Shaping a nanobody against a phage tail collar protein

The starting design is a 124-residue nanobody modelled against a bacterial phage tail collar domain-containing protein. All structures and outcomes here are computed predictions, not experimental measurements.

Target sequence: MSEFFLGQIMMTGFAFAPRYFAQCNGQLLPINQNQALFSLLGTRFGGNGSTTFALPEMRGRTPLGFSPSADANWQPAPLPIGQSSGAENVSLLPSNLPAHNHLLECSSTAGNNRGPSGRSFGTNASTSGPATALYAAPGTLVAMNPATVAQAGGSQPHPNLQPYTTLNFCIALSGIFPSRS

Starting nanobody: DVQLVESGGGLVQPGGSLRLSCAYSGSLSDNFAIDWYRQAPGKERELVAGIFIDRSSNADSTNYADSVKGRFTISRDSAKNTVYLQMNSLKPEDTAVYYCNAEIIVNYRQVNYWGQGTQVTVSS

Predicted structure:
């Protein structure tokens, strides 16, 4: 025999809630039939606070320790009971990318063709006279064809879940009322 | 989705009675609440009465705002999928638009559905 506090959450390895417990599945309960439990949970997990309140929703979620206030030496930031956060998938923003570059390349061969298809810029060398002047002072600048640097990436979300094993979370609907200070 | 249709509003003299109806339909959870709210001109919407419905039970859990206890009664007829608000001993202060609300759980989320509202006017 074990005594449980009213509102105590336990983990089990079986897929049902034992007698006097309910699964933490976010269900609504009537306040008038559960006044003691409501005095402990309030609407921290949902409900309208007049007719209903909700049990915690733990299905597919990881519990995290309650932190009511920040300590100068403490991370993470304060987290009230019932707060829900996190994302199962994440898309990268440009600011999340490591430093990188894309090289423009050209041929080490002297230019020998007028057409660009299938070709790269060659050198400005000449064996029969001075090299062609290719450079000028920067005057009015114009953009080269934007396709010169090809677009890559599609910003698809990637998974953001750690390896996990699922257990059942159940909350006591009856038991010893926990005393406060 | 859930649809809510209110009816039964109107003009009534002080001390009179009205019965509001909220017919509900659609994909409801096994446990849900139907609540009546009201909003008087220039005031915030406030709870009037609520009923928690467990489809597997004949026992309902009801609650009332202090201002209407003893005068208003909330009830249901499960065969008609309808919740009633019987309003007796009406006062001019009860004049408002009355809204039916359904609170249910869909795909692990709490969802609220609202009706269009019905006007109740208490004046001599």

Residues are numbered sequentially along each chain, not by an antibody scheme. The nanobody sets Phe52 of CDR2 against target Leu28, Leu29, Pro30 and Thr52, while its Asp35, Asn63 and Glu103 form hydrogen bonds along the target stretch from Asn48 to Thr52. Framework residues Leu47, Ser61 and Thr62 widen the interface, and CDR3 extends to target Gly47 and Arg59. Each step makes a substitution in the parent sequence, meaning the best design so far, and is judged against it.

1. Glycine goes in place of Tyr108, a CDR3 residue that rests against target Arg59. Computed binding goes up, and the variant becomes the parent sequence. Gly108 only grazes target Glu57, so new contacts do not explain the gain. The large ring may fit poorly here, or glycine may let the loop bend more comfortably.

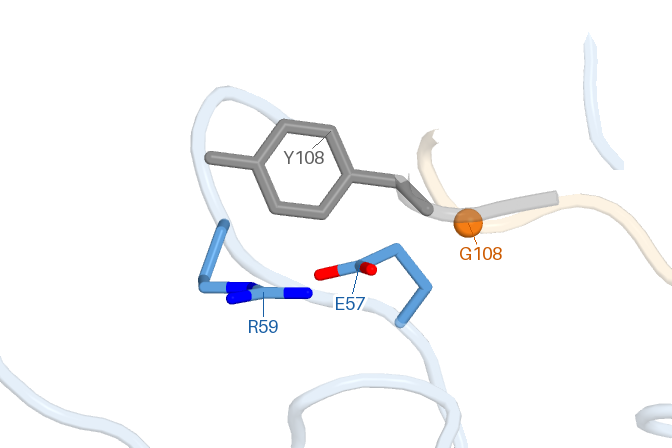
Glycine (orange) in place of binder Tyr108 (gray), with target Glu57 and Arg59 in blue. Only one of the repeated predictions is pictured each time, with dashes for its possible hydrogen bonds; the text counts only contacts that most of the models share.

2. Isoleucine in place of Phe52 changes the CDR2 side chain covering target Leu28, Leu29, Pro30 and Thr52. The substitution is predicted to be neutral and is not kept. Isoleucine reaches the same residues, suggesting that an aromatic ring is optional. Elsewhere, binder Asn31 and Leu47 gain contacts while Asp35 and Thr62 lose hydrogen bonds.

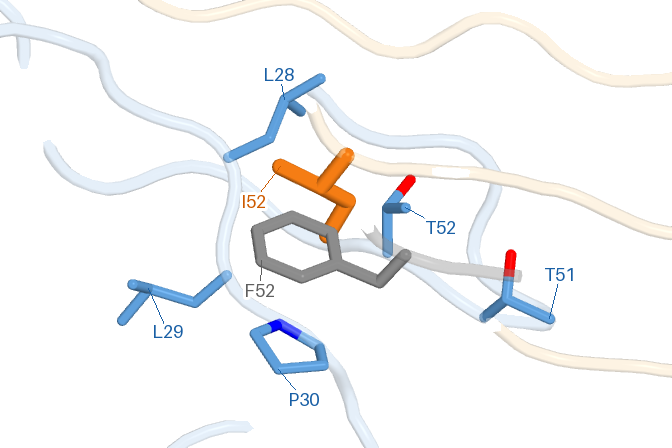
Isoleucine in place of binder Phe52, with target Leu28, Leu29, Pro30, Thr51 and Thr52.

3. This step puts serine in place of Gly50, a CDR2 residue in faint contact with target Thr51. The variant underperforms in silico and is dropped. The serine presses against that threonine, binder Asp35 loses its hydrogen bonds, and binder Asn31 gains one to the backbone of target Leu28. Even a small side chain probably crowds this spot.

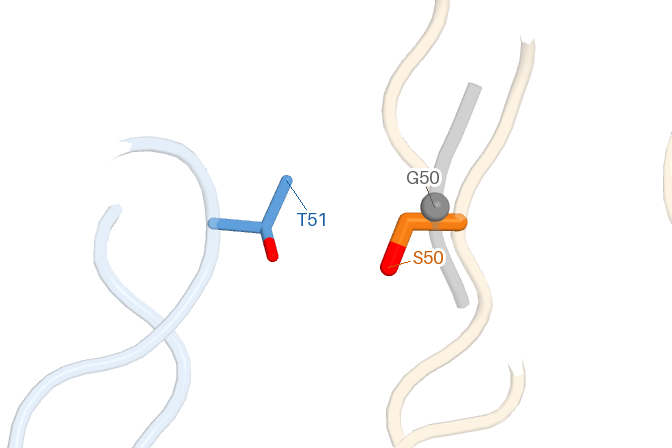
Serine in place of binder Gly50, with target Thr51.

4. Glutamine is tried in place of Glu103, which lies in CDR3 against target Leu28, Gly47 and Asn48 and hydrogen-bonds to Asn48 and Thr52. Computed binding holds level, and the parent sequence stays. Glutamine keeps these contacts except the bond to the Asn48 backbone, so reach and polarity appear to matter more than charge.

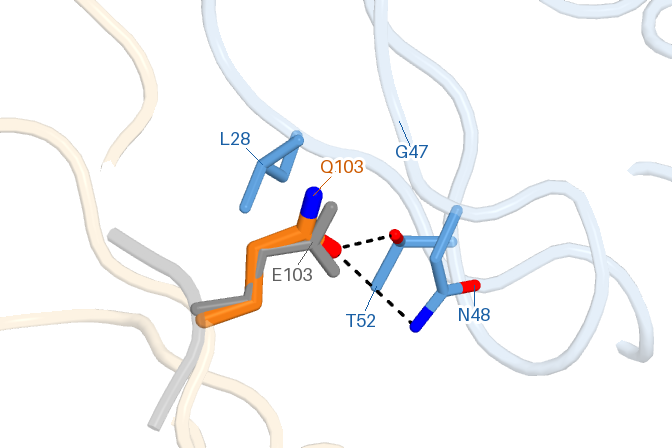
Glutamine in place of binder Glu103, with target Leu28, Gly47, Asn48 and Thr52.

5. Glycine in place of Ile51 removes a side chain in CDR2, at a position that only brushes target Thr51. This is predicted to weaken binding greatly and is discarded. No reliable pose emerges. Since the isoleucine offers so little contact, its likely role is to support the nanobody's own fold beside Phe52.

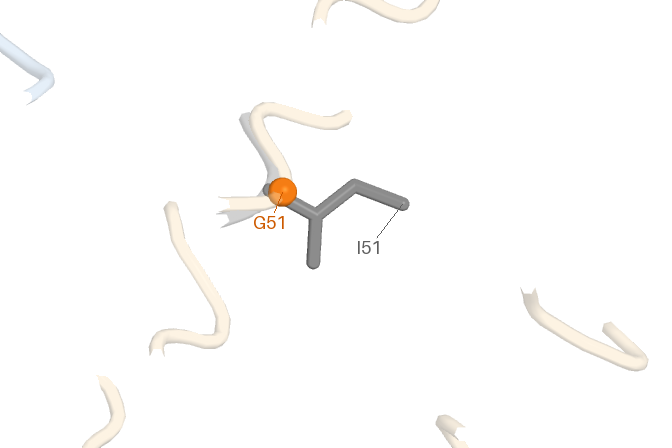
Glycine in place of binder Ile51, with no target residue near enough to draw.

6. Next comes leucine in place of Gly50, the CDR2 glycine that skims target Thr51. Computed binding goes down sharply, so glycine stays. The variant cannot be placed on the target with confidence. Taken with serine, this suggests a tight space in which a larger side chain costs more.

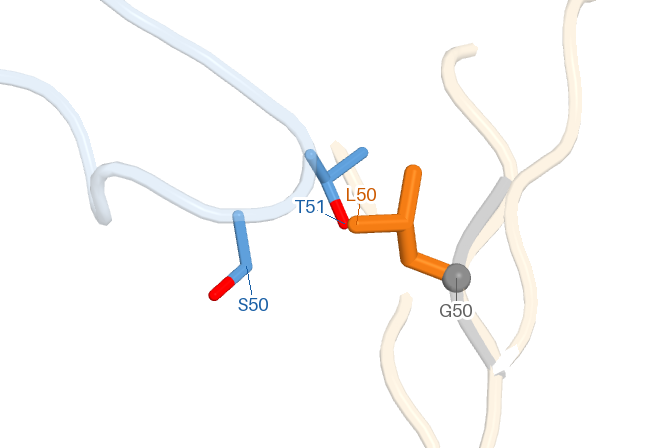
Leucine in place of binder Gly50, laid onto the earlier design's pose, with target Ser50 and Thr51.

7. Serine goes in place of Gly108, which lightly touches target Glu57. The prediction is neutral, and the parent sequence is unchanged. Serine lies against Glu57 and hydrogen-bonds to it, but such a bond may merely replace one that each partner would make with water.

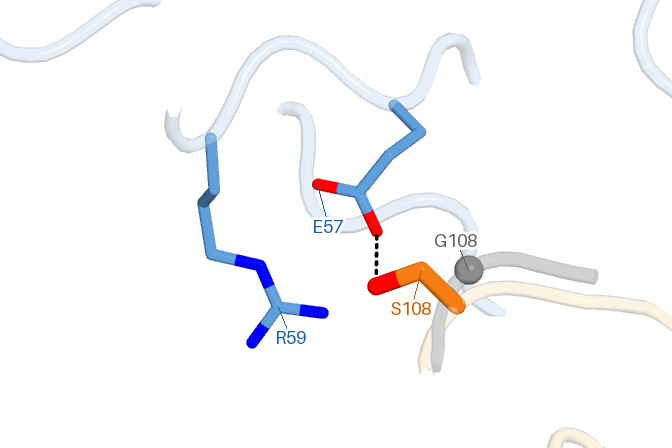
Serine in place of binder Gly108, with target Glu57 and Arg59.

8. Threonine in place of Ile51 alters the CDR2 residue that just meets target Thr51. The variant matches the parent sequence in silico and is not adopted. Contact with the target remains marginal. Threonine, like isoleucine, branches at its beta carbon and may supply structural support that glycine cannot.

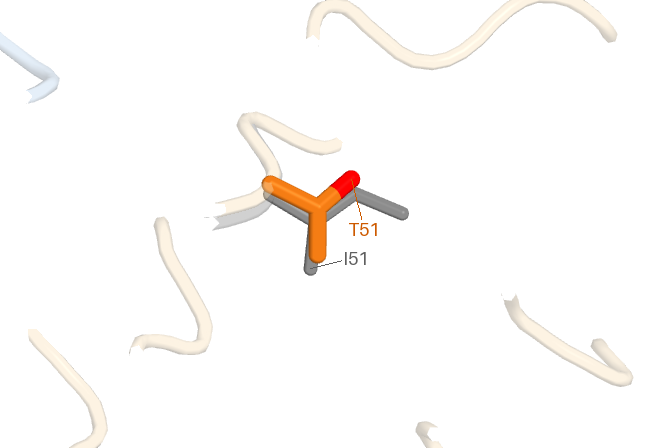
Threonine in place of binder Ile51, with no target residue close enough to show.

9. In CDR1, leucine goes in place of Asp35, a hydrogen-bond partner of target Asn48 and Thr51. Computed binding hardly moves, and aspartate stays. Leucine gives up those bonds and leans on target Thr51. Either the bonds are worth little overall, or nonpolar contact makes up for them.

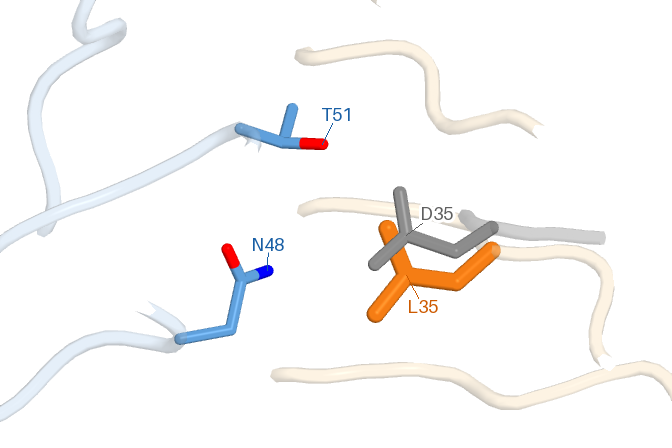
Leucine in place of binder Asp35, with target Asn48 and Thr51.

10. Valine is tried in place of Phe52, whose ring spans target Leu28, Leu29, Pro30 and Thr52. This is predicted to diminish binding severely and is rejected. Valine retains only Pro30, and a new hydrogen bond from binder Asn31 to the target Leu28 backbone does not compensate. One carbon smaller than the tolerated isoleucine, valine seems too short to cover the patch.

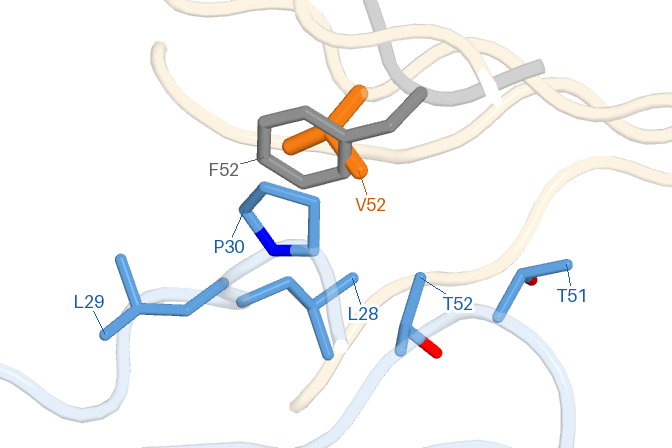
Valine in place of binder Phe52, with target Leu28, Leu29, Pro30, Thr51 and Thr52.

11. Glutamine in place of Asn112 lengthens a CDR3 residue that has no consistent target contact. The substitution is predicted to be neutral and is left behind. The longer side chain just reaches target Asn48, probably too lightly to matter.

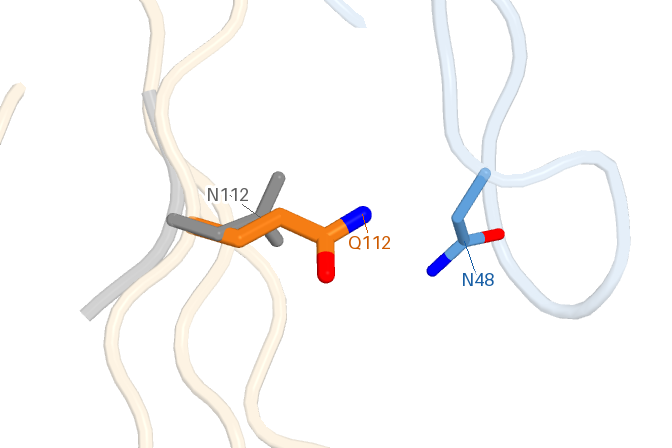
Glutamine in place of binder Asn112, with target Asn48.

12. This step puts histidine in place of Gly108, which grazes target Glu57. Computed binding is about the same, so the parent sequence keeps glycine. Histidine forms a hydrogen bond to target Arg59, a gain perhaps cancelled by the cost of accommodating a ring.

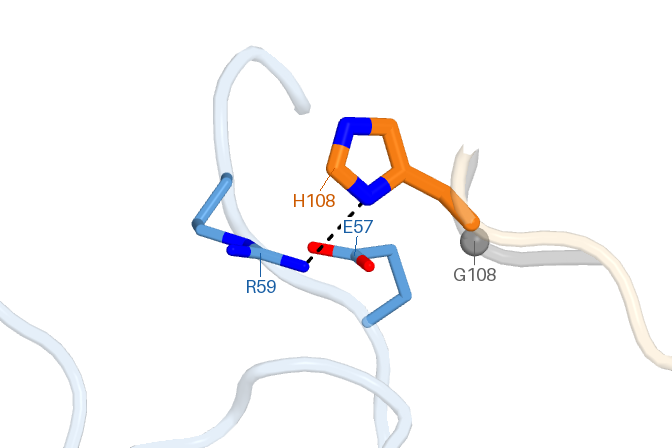
Histidine in place of binder Gly108, with target Glu57 and Arg59.

13. Tyrosine goes in place of Ile105, a CDR3 residue sitting against target Leu28. In silico the variant performs like the parent sequence, and it is not kept. Tyrosine lies on target Gly26 and Gln27 instead, apparently trading one contact surface for another of similar value.

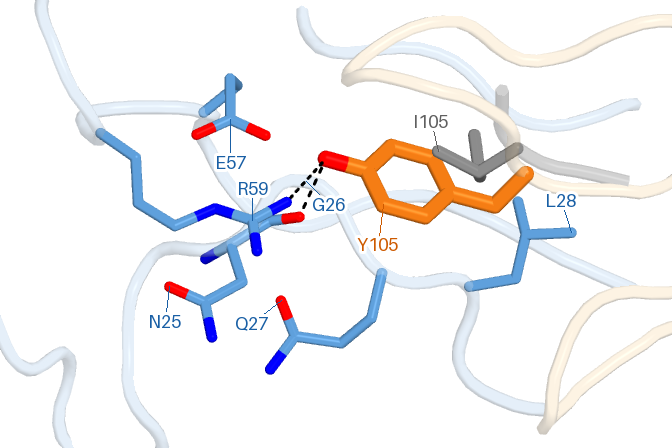
Tyrosine in place of binder Ile105, with target residues including Gly26, Gln27 and Leu28.

14. Threonine goes in place of Ile105, again changing the side chain against target Leu28. This is predicted to boost binding and is carried into the parent sequence. Thr105 only brushes target Gly26, Gln27 and Leu28, while binder Gln110 moves its hydrogen bond from the backbone of target Gly47 to that of Gly26. The smaller, more polar residue may let CDR3 settle differently.

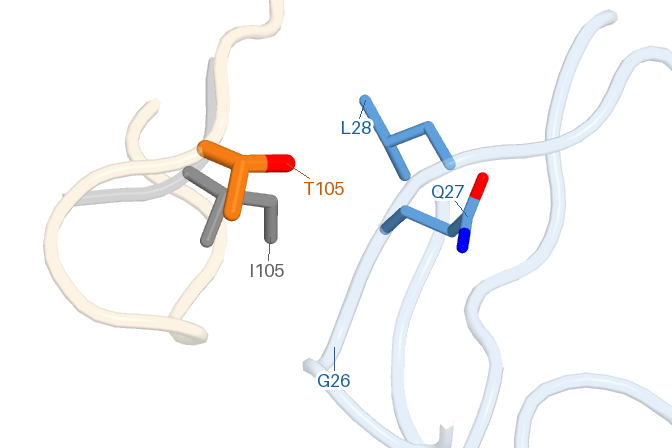
Threonine in place of binder Ile105, with target Gly26, Gln27 and Leu28.

15. With binder Thr105 present, histidine again goes in place of Gly108, which now lightly touches target Asn25, Gly26, Glu57 and Arg59. The substitution is predicted to be deleterious and is dropped. Histidine rests on Glu57 and hydrogen-bonds to it and Arg59, but binder Gln110 loses contact with target Gly46. The loop may now have less room for a ring, which would explain why the outcome differs from step 12.

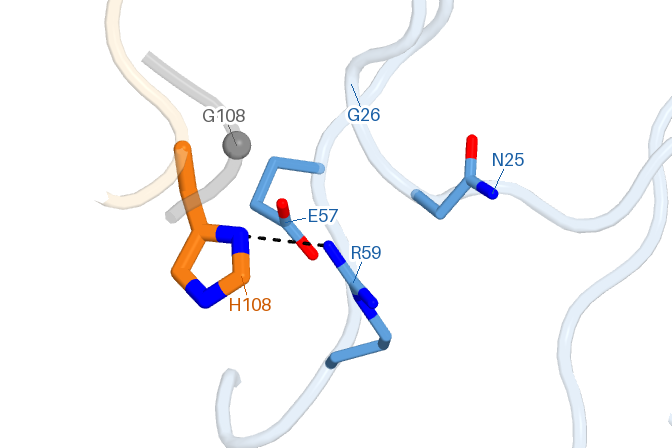
Histidine in place of binder Gly108, with target Asn25, Gly26, Glu57 and Arg59.

16. Glycine in place of Ser29 changes a CDR1 residue with no lasting hold on the target. Computed binding is essentially unchanged, and serine stays. Glycine makes no regular contact either, and any added flexibility seems to be tolerated.

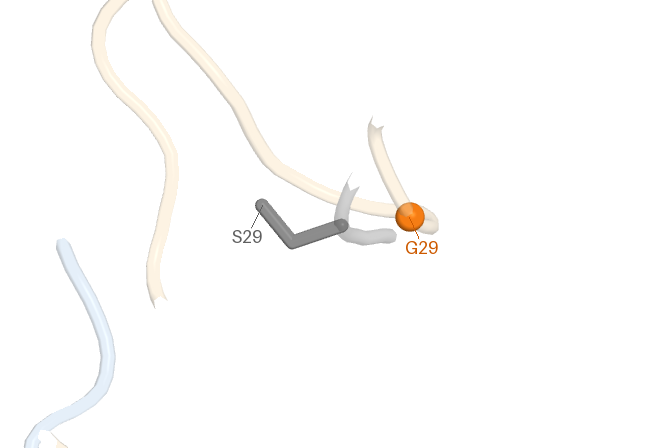
Glycine in place of binder Ser29, with no target residue near enough to draw.

17. In CDR2, threonine goes in place of Ser57, which does not consistently meet the target. The predicted effect is neutral, leaving the parent sequence as it is. Threonine also stays off the interface, so its extra methyl group probably has nothing to engage.

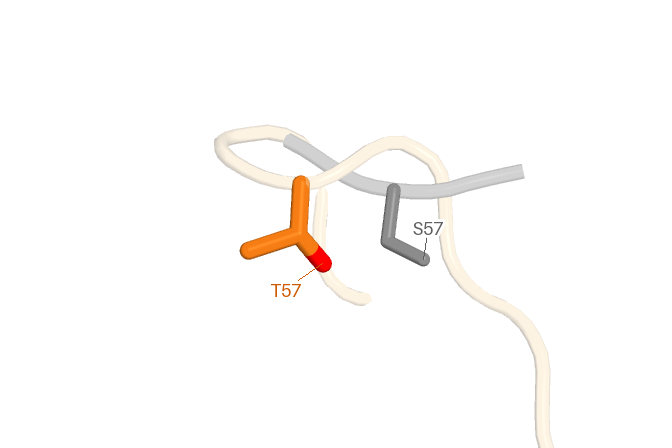
Threonine in place of binder Ser57, with no target residue close enough to show.

18. Valine is tried in place of Glu103, which contacts target Leu28, Gly47 and Asn48 and hydrogen-bonds to Asn48 and Thr52. Computed binding goes down steeply, and glutamate is retained. Valine keeps only the Leu28 contact, and binder Gln110 shifts its bond from target Gly26 back to Gly47. As glutamine is tolerated, the likely cause is the loss of a long side chain with a polar tip.

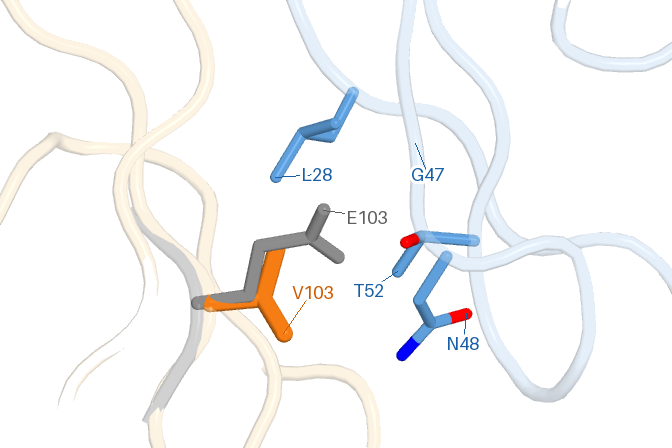
Valine in place of binder Glu103, with target Leu28, Gly47, Asn48 and Thr52.

The best design overall carries glycine in place of Tyr108 and threonine in place of Ile105. It far outperforms the starting design in silico, and its interface is predicted with moderate confidence.

Final nanobody: DVQLVESGGGLVQPGGSLRLSCAYSGSLSDNFAIDWYRQAPGKERELVAGIFIDRSSNADSTNYADSVKGRFTISRDSAKNTVYLQMNSLKPEDTAVYYCNAEITVNGRQVNYWGQGTQVTVSS

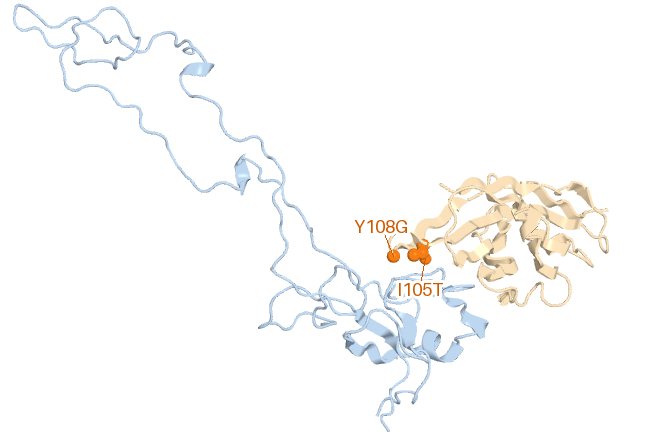
The final complex, with the target pale blue, the binder pale orange and the side chains that differ from the start as orange spheres.

Against this target, the predictions favor a hydrophobic anchor alongside a polar one. Binder position 52 needs a nonpolar side chain large enough to cover target Leu28, Leu29, Pro30 and Thr52, such as phenylalanine or isoleucine. Position 103 needs a long polar one, glutamate or glutamine, to hydrogen-bond to target Asn48 and Thr52. Binder Ala33, Leu47, Ser61, Thr62, Asn63 and Gln110 supply surrounding contacts, though their importance is untested, and position 35 accepts either aspartate or leucine.

Elsewhere in the binder, the predictions favor modest side chains: glycine at 50, threonine at 105 and glycine at 108, where added hydrogen bonds bring no computed gain. Position 51 appears to need a supporting side chain, such as isoleucine or threonine. The substitutions to avoid are valine at either anchor, added bulk at 50, glycine at 51, and a ring at 108, whether the original tyrosine or histidine alongside Thr105.